Target, a hemerythrin domain-containing protein from Devosia (possibly a single domain of it): MIGDSTFKALNDCYLRLLSTCDALEAVADALPGPVAADHCRALASATLGIVAETHKIEEQVLLPALAASTRQELRLVAERLRQEHAFDSLTAMEIDDALGSLADGRPSLSADAIGYLLRSFFESVRRHVHAEQDLILLISNENSSGRHHH

Starting design, a 74-residue minibinder: MSLLEFLFRRREDYYEELEFLIYVYRAIAKSGKDNPEEKKFLKKRLKIVSKQYKFFAKLVERALEKEEEEEEEQ

Modelled complex:
Amino acid sequence: MIGDSTFKALNDCYLRLLSTCDALEAVADALPGPVAADHCRALASATLGIVAETHKIEEQVLLPALAASTRQELRLVAERLRQEHAFDSLTAMEIDDALGSLADGRPSLSADAIGYLLRSFFESVRRHVHAEQDLILLISNENSSGRHHH
Amino acid sequence: MSLLEFLFRRREDYYEELEFLIYVYRAIAKSGKDNPEEKKFLKKRLKIVSKQYKFFAKLVERALEKEEEEEEEQ
């Protein structure tokens, strides 16, 4: 079995990301109703932080493992995921701006637009987390040798 | 889960995301409160997600072709 410590930090990030998605969903569900300003600011900061940390760890441990795979499809997936990280970082910054504007009481976007932006983000993150968890299992099975049951 | 099952799932994930983004784009356009920055963001996201969908769709086809070639060589 591939050591748990190799992916432990990444799995911890995924749990925090999913928790952040739940909090973002709660904000989206409350709109156009009021959301506490200090909550929006804390959530914005937490979202930026966990996205950046998760991408850093994925690029350090997951993407190199995919790039070393004997299966070309996984090597191609590694390149694609790196590109997606850049766009996800930009989206996280837009989430930060939107939540900050709600906290300031002067949103430049409508409540409906903010809600759609939040839903687009947290659903995409949920799909990515589940996909990356599956990739870790695929890589772990590929690297196992001499093990034919469980 | 197999590699082929993983690739299929990713293709479907991005297809669902495309459907949602198209719905959002239409909803914002109909609101009468169009903001150029909102449209720019959505168009950019649509382009990215469309590329992701096409990427995984091609990988699914490639993986299926490899399985067929391996069966024929045996």

The site was a largely helical face of the target, comprising stretches from R71 to E94 and from S108 to L138. It mixed nonpolar residues such as L76, V77, F87 and L135 with charged ones such as E73, R80, E84 and R127. The binder lay against it with two helices. All structures and effects on binding were computed, not measured, and may be mistaken.

Under Y14->R, the predicted affinity moved downward from that of the starting design. Y14, in helix 1, had hydrogen-bonded to target H128. Arginine kept this bond, leaned against the histidine and formed a salt bridge with target E84. Binder R10 also paired with E84 but lost its bond to the target R127 backbone, while binder Q52 lost its bond to target R80. The new charge may have disturbed a polar network worth more than the added bridges.

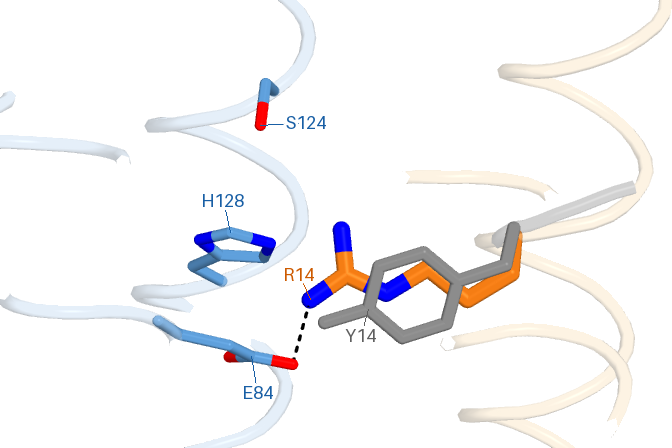
Y14->R near target E84, S124 and H128, with the old side chain in gray, the new one in orange and target residues in blue. Each close-up shows one of several predicted models, with close polar atoms joined by dashes; only those that persist from model to model count as bonds in the text.

Taken together, E17->Y + Q52->D appeared to disfavor binding strongly in the prediction. E17, in helix 1, had only grazed target S124 and R127, whereas Q52, in helix 2, had rested against target R80 and hydrogen-bonded to it. The mutant could not be placed reliably on the target, so its contacts were unknown. A shorter, acidic residue near target E84 was a plausible liability, but the two substitutions could not be separated.

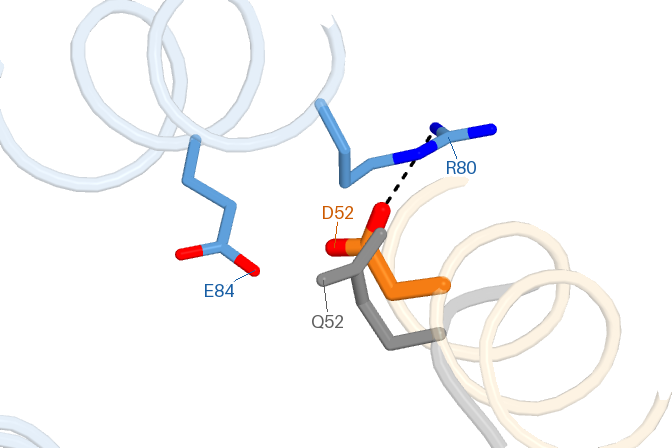
Q52->D with target R80 and E84.

The mutant E16->K + E17->V gave a large predicted loss of affinity. Both helix 1 glutamates had lain at the fringe of target R127. K16 made no lasting contact, V17 only brushed R127, and the bond from binder Q52 to target R80 disappeared. Removing two negative charges and adding a positive one beside an arginine probably made the electrostatics less favorable.

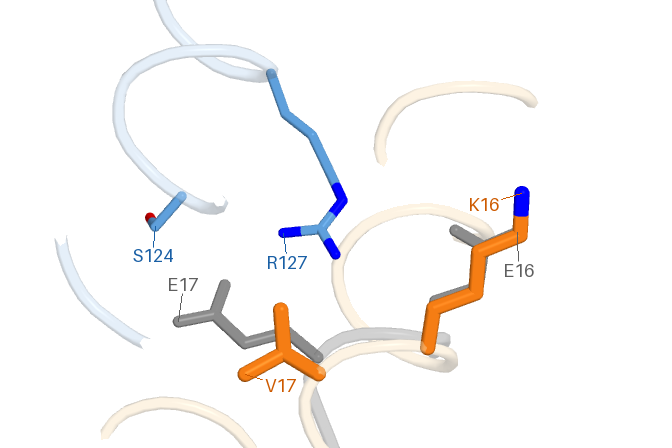
E16->K + E17->V with target S124 and R127.

With R10->K + E17->N, modelled binding came out weaker than for the running best, still the starting design. R10, in helix 1, had contacted target A131 and hydrogen-bonded to the target R127 backbone. Lysine gave up both for a salt bridge to target E84, and N17 remained peripheral. Loss of either the guanidinium group or the acid near R127 could have been responsible.

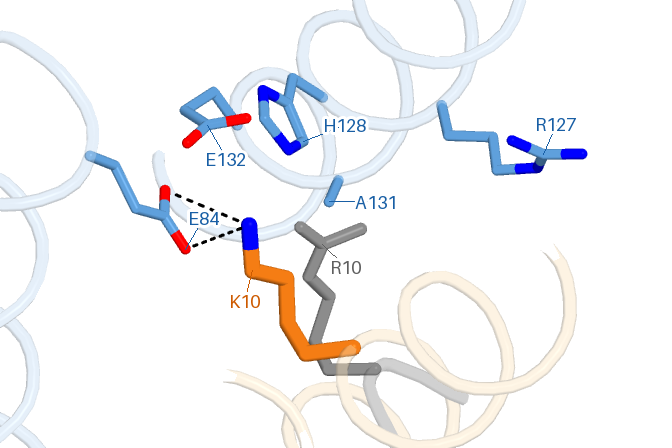
R10->K with target E84, R127, H128, A131 and E132.

Under S2->I + I48->F, the predicted affinity rose, and this mutant became the running best. Position 2, in the N-terminal loop, only skimmed target L138 before and after. In helix 2, I48 had touched target F87, and phenylalanine extended that contact to Q83 and E84, although binder R10 lost its backbone bond. A broader aromatic surface beside F87 was the likelier source of the gain, but neither substitution was tested alone.

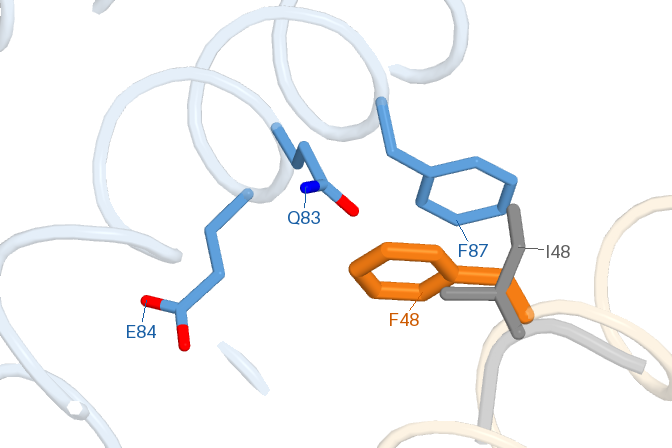
I48->F with target Q83, E84 and F87.

Taken on its own, R45->N was predicted to be binding-neutral and was not kept. In the running best, this helix 2 arginine lay against target F87, and asparagine did the same. Neither the length nor the charge of arginine seemed necessary there.

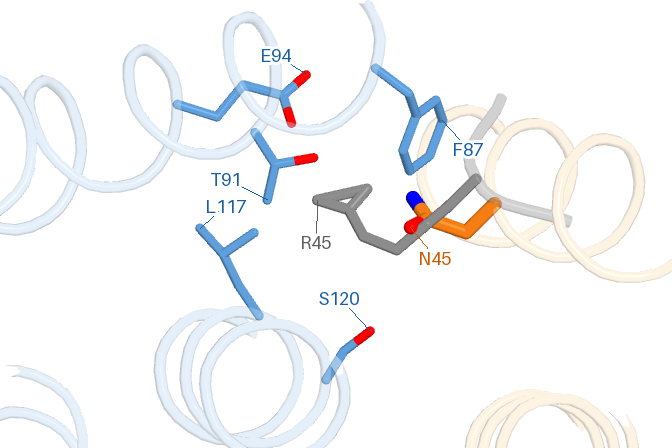
R45->N with target F87, T91, E94, L117 and S120.

For F48->E + R62->M, the computed affinity fell sharply. E48 still touched target F87 but no longer covered Q83 and E84, and it brought a negative charge close to the latter. Farther along helix 2, R62 had formed a hydrogen bond with target Q72 and a salt bridge with E73; methionine replaced these with packing against Q72 and L76. Either the lost aromatic surface or the lost polar pairing could have accounted for the drop.

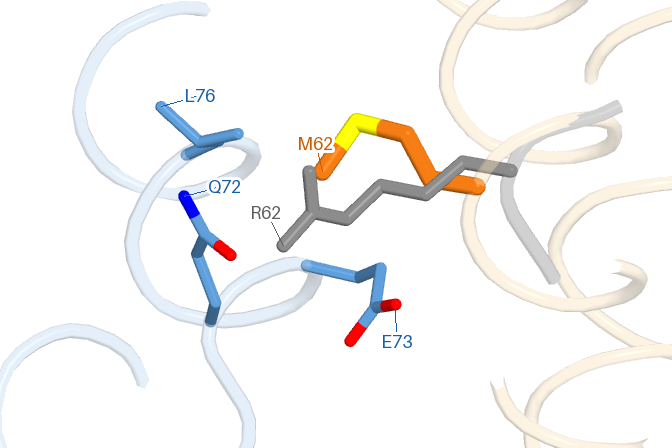
R62->M with target Q72, E73 and L76.

With E17->R, binding was predicted to be weaker than for the running best. Unlike the loosely engaged glutamate, arginine hydrogen-bonded to target S124 and pressed against S124 and R127. Elsewhere, binder D13 gained a salt bridge to R127, but binder Y14 and Q52 lost their bonds to target H128 and E84, respectively. Closer contact at position 17 apparently did not offset those losses and the placement of a positive charge beside R127.

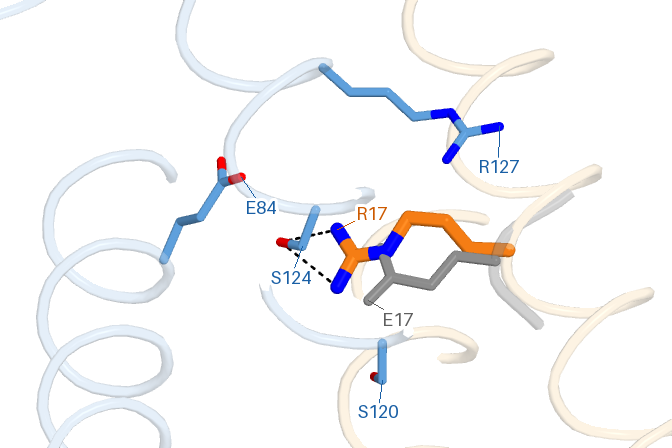
E17->R with target E84, S120, S124 and R127.

Under D13->E, the predicted affinity barely moved, and D13 was retained. Both acids lay against target R127 from helix 1, and in the mutant binder E17 formed a salt bridge with that arginine. With the charge preserved, an extra methylene group seemed to matter little.

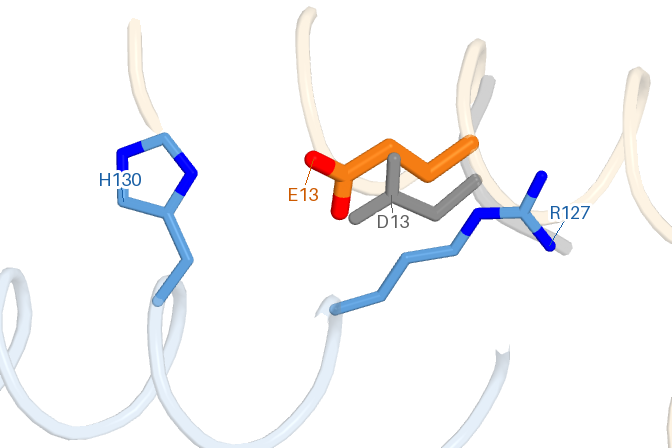
D13->E with target R127 and H130.

In combination, E17->R + F55->W appeared highly unfavorable for modelled binding. R17 again hydrogen-bonded to target S124. F55, in helix 2, had nestled among target L76, V77 and R80, but tryptophan touched only L76 and R80. The loss exceeded that for E17->R alone, suggesting that the larger indole fitted this patch poorly.

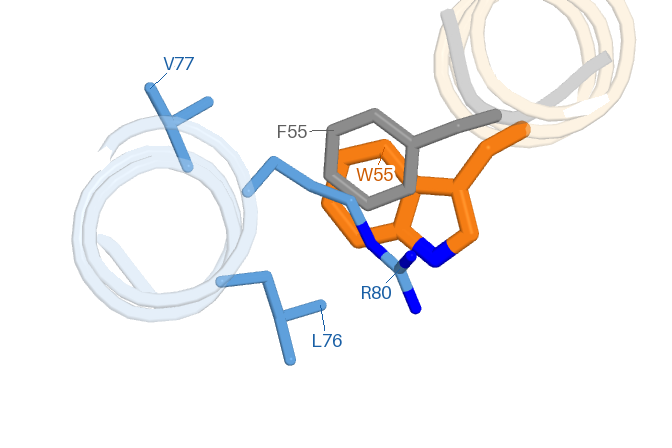
F55->W with target L76, V77 and R80.

The mutant Y14->R + F55->Y showed a large loss in predicted affinity. R14 paired with target E84 but lacked the tyrosine's bond to H128. Y55 hydrogen-bonded to the target L76 backbone and stayed against R80, yet lost the nonpolar contacts with L76 and V77; the bridge from binder R62 to target E73 also went. Y14->R alone had cost less, albeit in the starting design, so a hydroxyl in this hydrophobic patch probably added to the penalty.

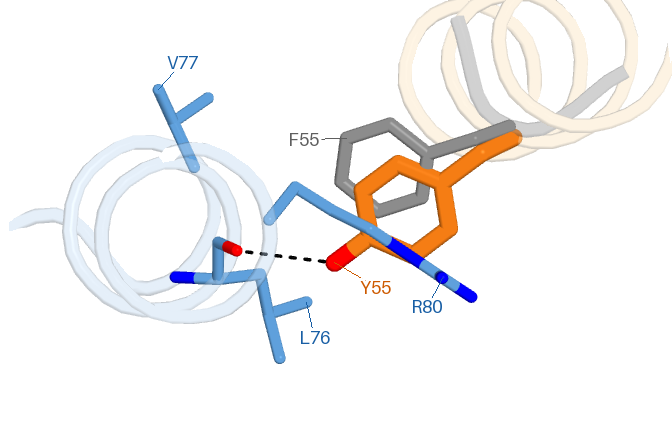
F55->Y with target L76, V77 and R80.

With I2->F + L59->K, computed binding fell below that of the running best. F2 settled against target L138 and N141, a closer contact than isoleucine had made. In helix 2, L59 had lightly touched target E73, L76 and V77, whereas lysine only grazed L76. Binder L7 and F55 also lost contact with target E73 and V77, respectively. A charge at the edge of the nonpolar patch may have loosened it, although a cost from F2 could not be excluded.

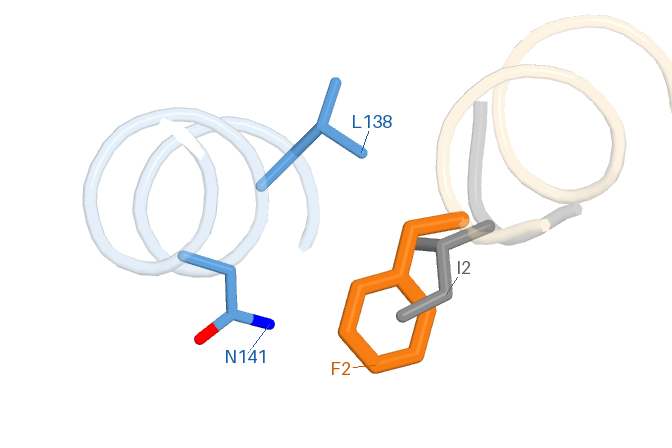
I2->F with target L138 and N141.

Under F6->W, the predicted affinity moved upward, and the substitution was carried into a new running best. F6, in helix 1, had contacted target A131, L135 and L138. Tryptophan kept A131 and L135, exchanged L138 for V77 and D134, and hydrogen-bonded to the A131 backbone. Binder L59 also closed against target E73 and L76. The indole seemed to suit this spot because it spanned two target helices while offering an NH to a backbone carbonyl.

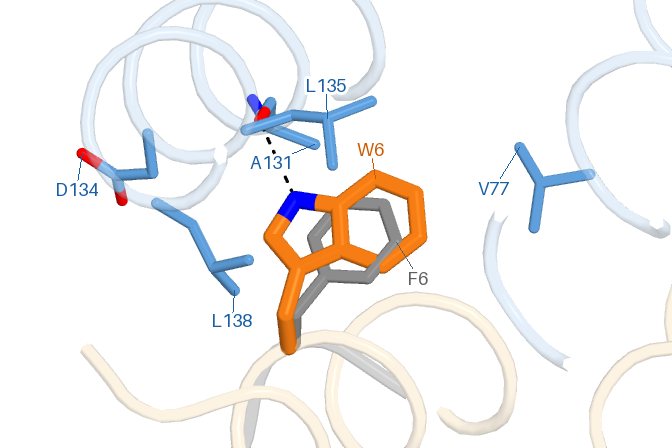
F6->W with target V77, A131, D134, L135 and L138.

Taken on its own, F20->V was predicted to disfavor binding. The helix 1 phenylalanine had lain across target R119 and S120, while valine made no persistent contact. Binder R10 and R45 also lost hydrogen bonds to target H128 and T91, respectively. Valine was probably too short to bridge the gap to the target.

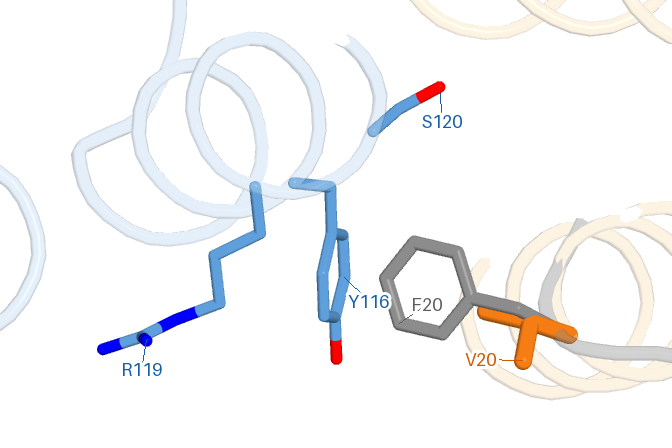
F20->V with target Y116, R119 and S120.

The mutant R62->L gave a predicted affinity on a par with the running best and was not adopted. Leucine lost the hydrogen bond to target Q72 and the salt bridge to E73 but lay against both residues, and binder K66 took up a bond to Q72. The arginine's polar contacts thus seemed dispensable, pointing to F48->E as the likelier cause of the earlier loss with F48->E + R62->M.

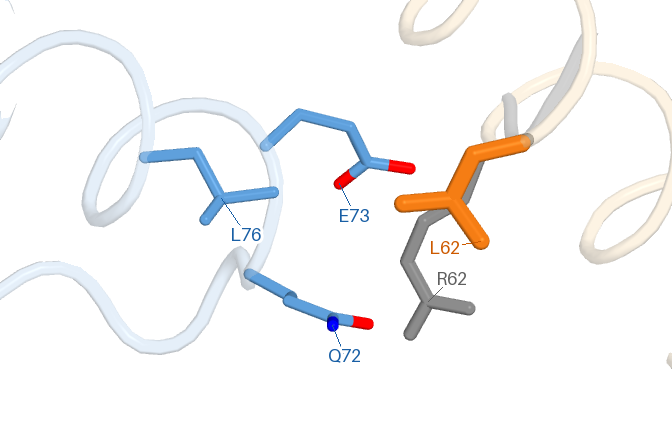
R62->L with target Q72, E73 and L76.

With Y14->F + L42->I, modelled binding came out about equal to the running best, and neither was kept. Lacking the hydroxyl, F14 lost the bond to target H128 and had no stable contact. Position 42, in helix 2, did not engage the target with either side chain. Unless the two effects offset each other, the H128 bond contributed little, and the penalty for Y14->R had more likely come from introducing arginine than from removing tyrosine.

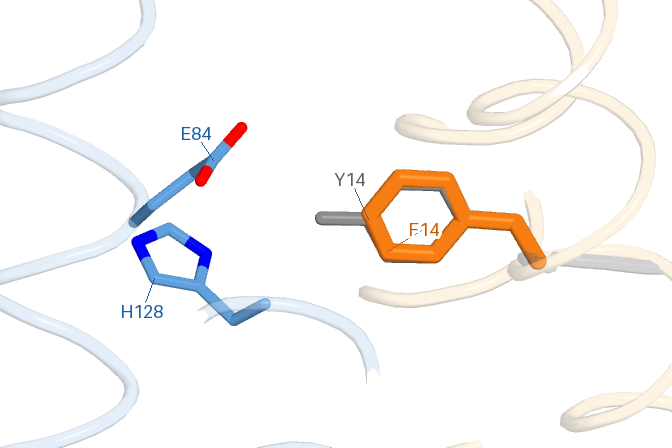
Y14->F with target E84 and H128.

Under E38->F, the predicted affinity was essentially unchanged, and E38 stayed. This helix 2 glutamate had contacted target L109 and A113 and hydrogen-bonded to the side chain and backbone of S110. Phenylalanine gave up those bonds, kept L109 and A113, and reached L117. The added nonpolar contact may have roughly balanced the lost polar ones.

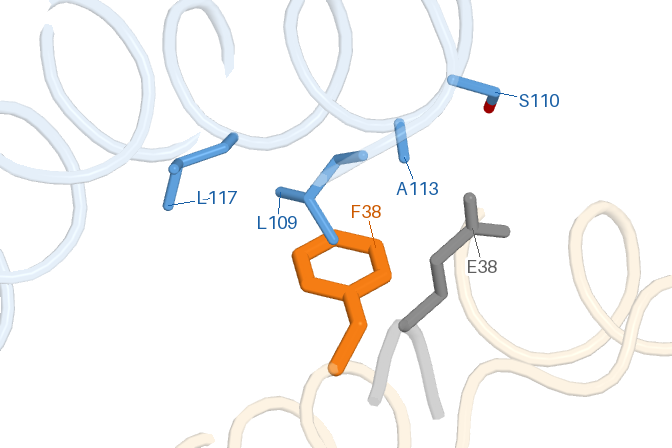
E38->F with target L109, S110, A113 and L117.

The best design overall carried S2->I + F6->W + I48->F. It had a confidently modelled interface and was predicted to bind far better than the starting design.

Final design: MILLEWLFRRREDYYEELEFLIYVYRAIAKSGKDNPEEKKFLKKRLKFVSKQYKFFAKLVERALEKEEEEEEEQ

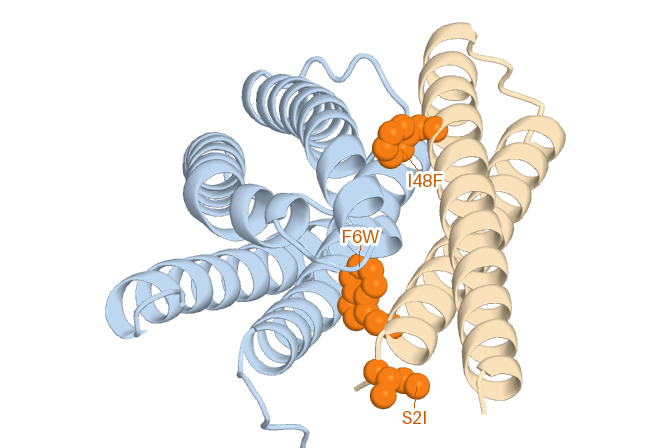
The final complex, with the target in pale blue, the binder in pale orange and the side chains that differ from the start as orange spheres.

The predictions favored an interface carried by aromatic side chains, each matched to its patch. The clearest preference was for tryptophan at binder position 6, between target V77, A131 and L135, where it could also bond to the backbone. Phenylalanine was favored at position 20 over target R119 and S120 and, on evidence from paired substitutions, at position 48 beside target F87 and at position 55 against target L76, V77 and R80. Around these, the favored design kept acidic residues at 13, 16 and 17 near target R127, along with R10, Q52 and L59, although the last three were changed only in pairs. Positions 38, 45 and 62 tolerated quite different side chains.

The predictions disfavored arginine at binder positions 14 and 17 and a small residue at 20. With less certainty, they also argued against removing negative charge near target R127, placing acids at binder 48 or 52 near target E84, using tryptophan or tyrosine at 55, and putting lysine at 59. New salt bridges and hydrogen bonds often appeared in mutants predicted to bind more weakly, so they were a poor guide without the surrounding fit.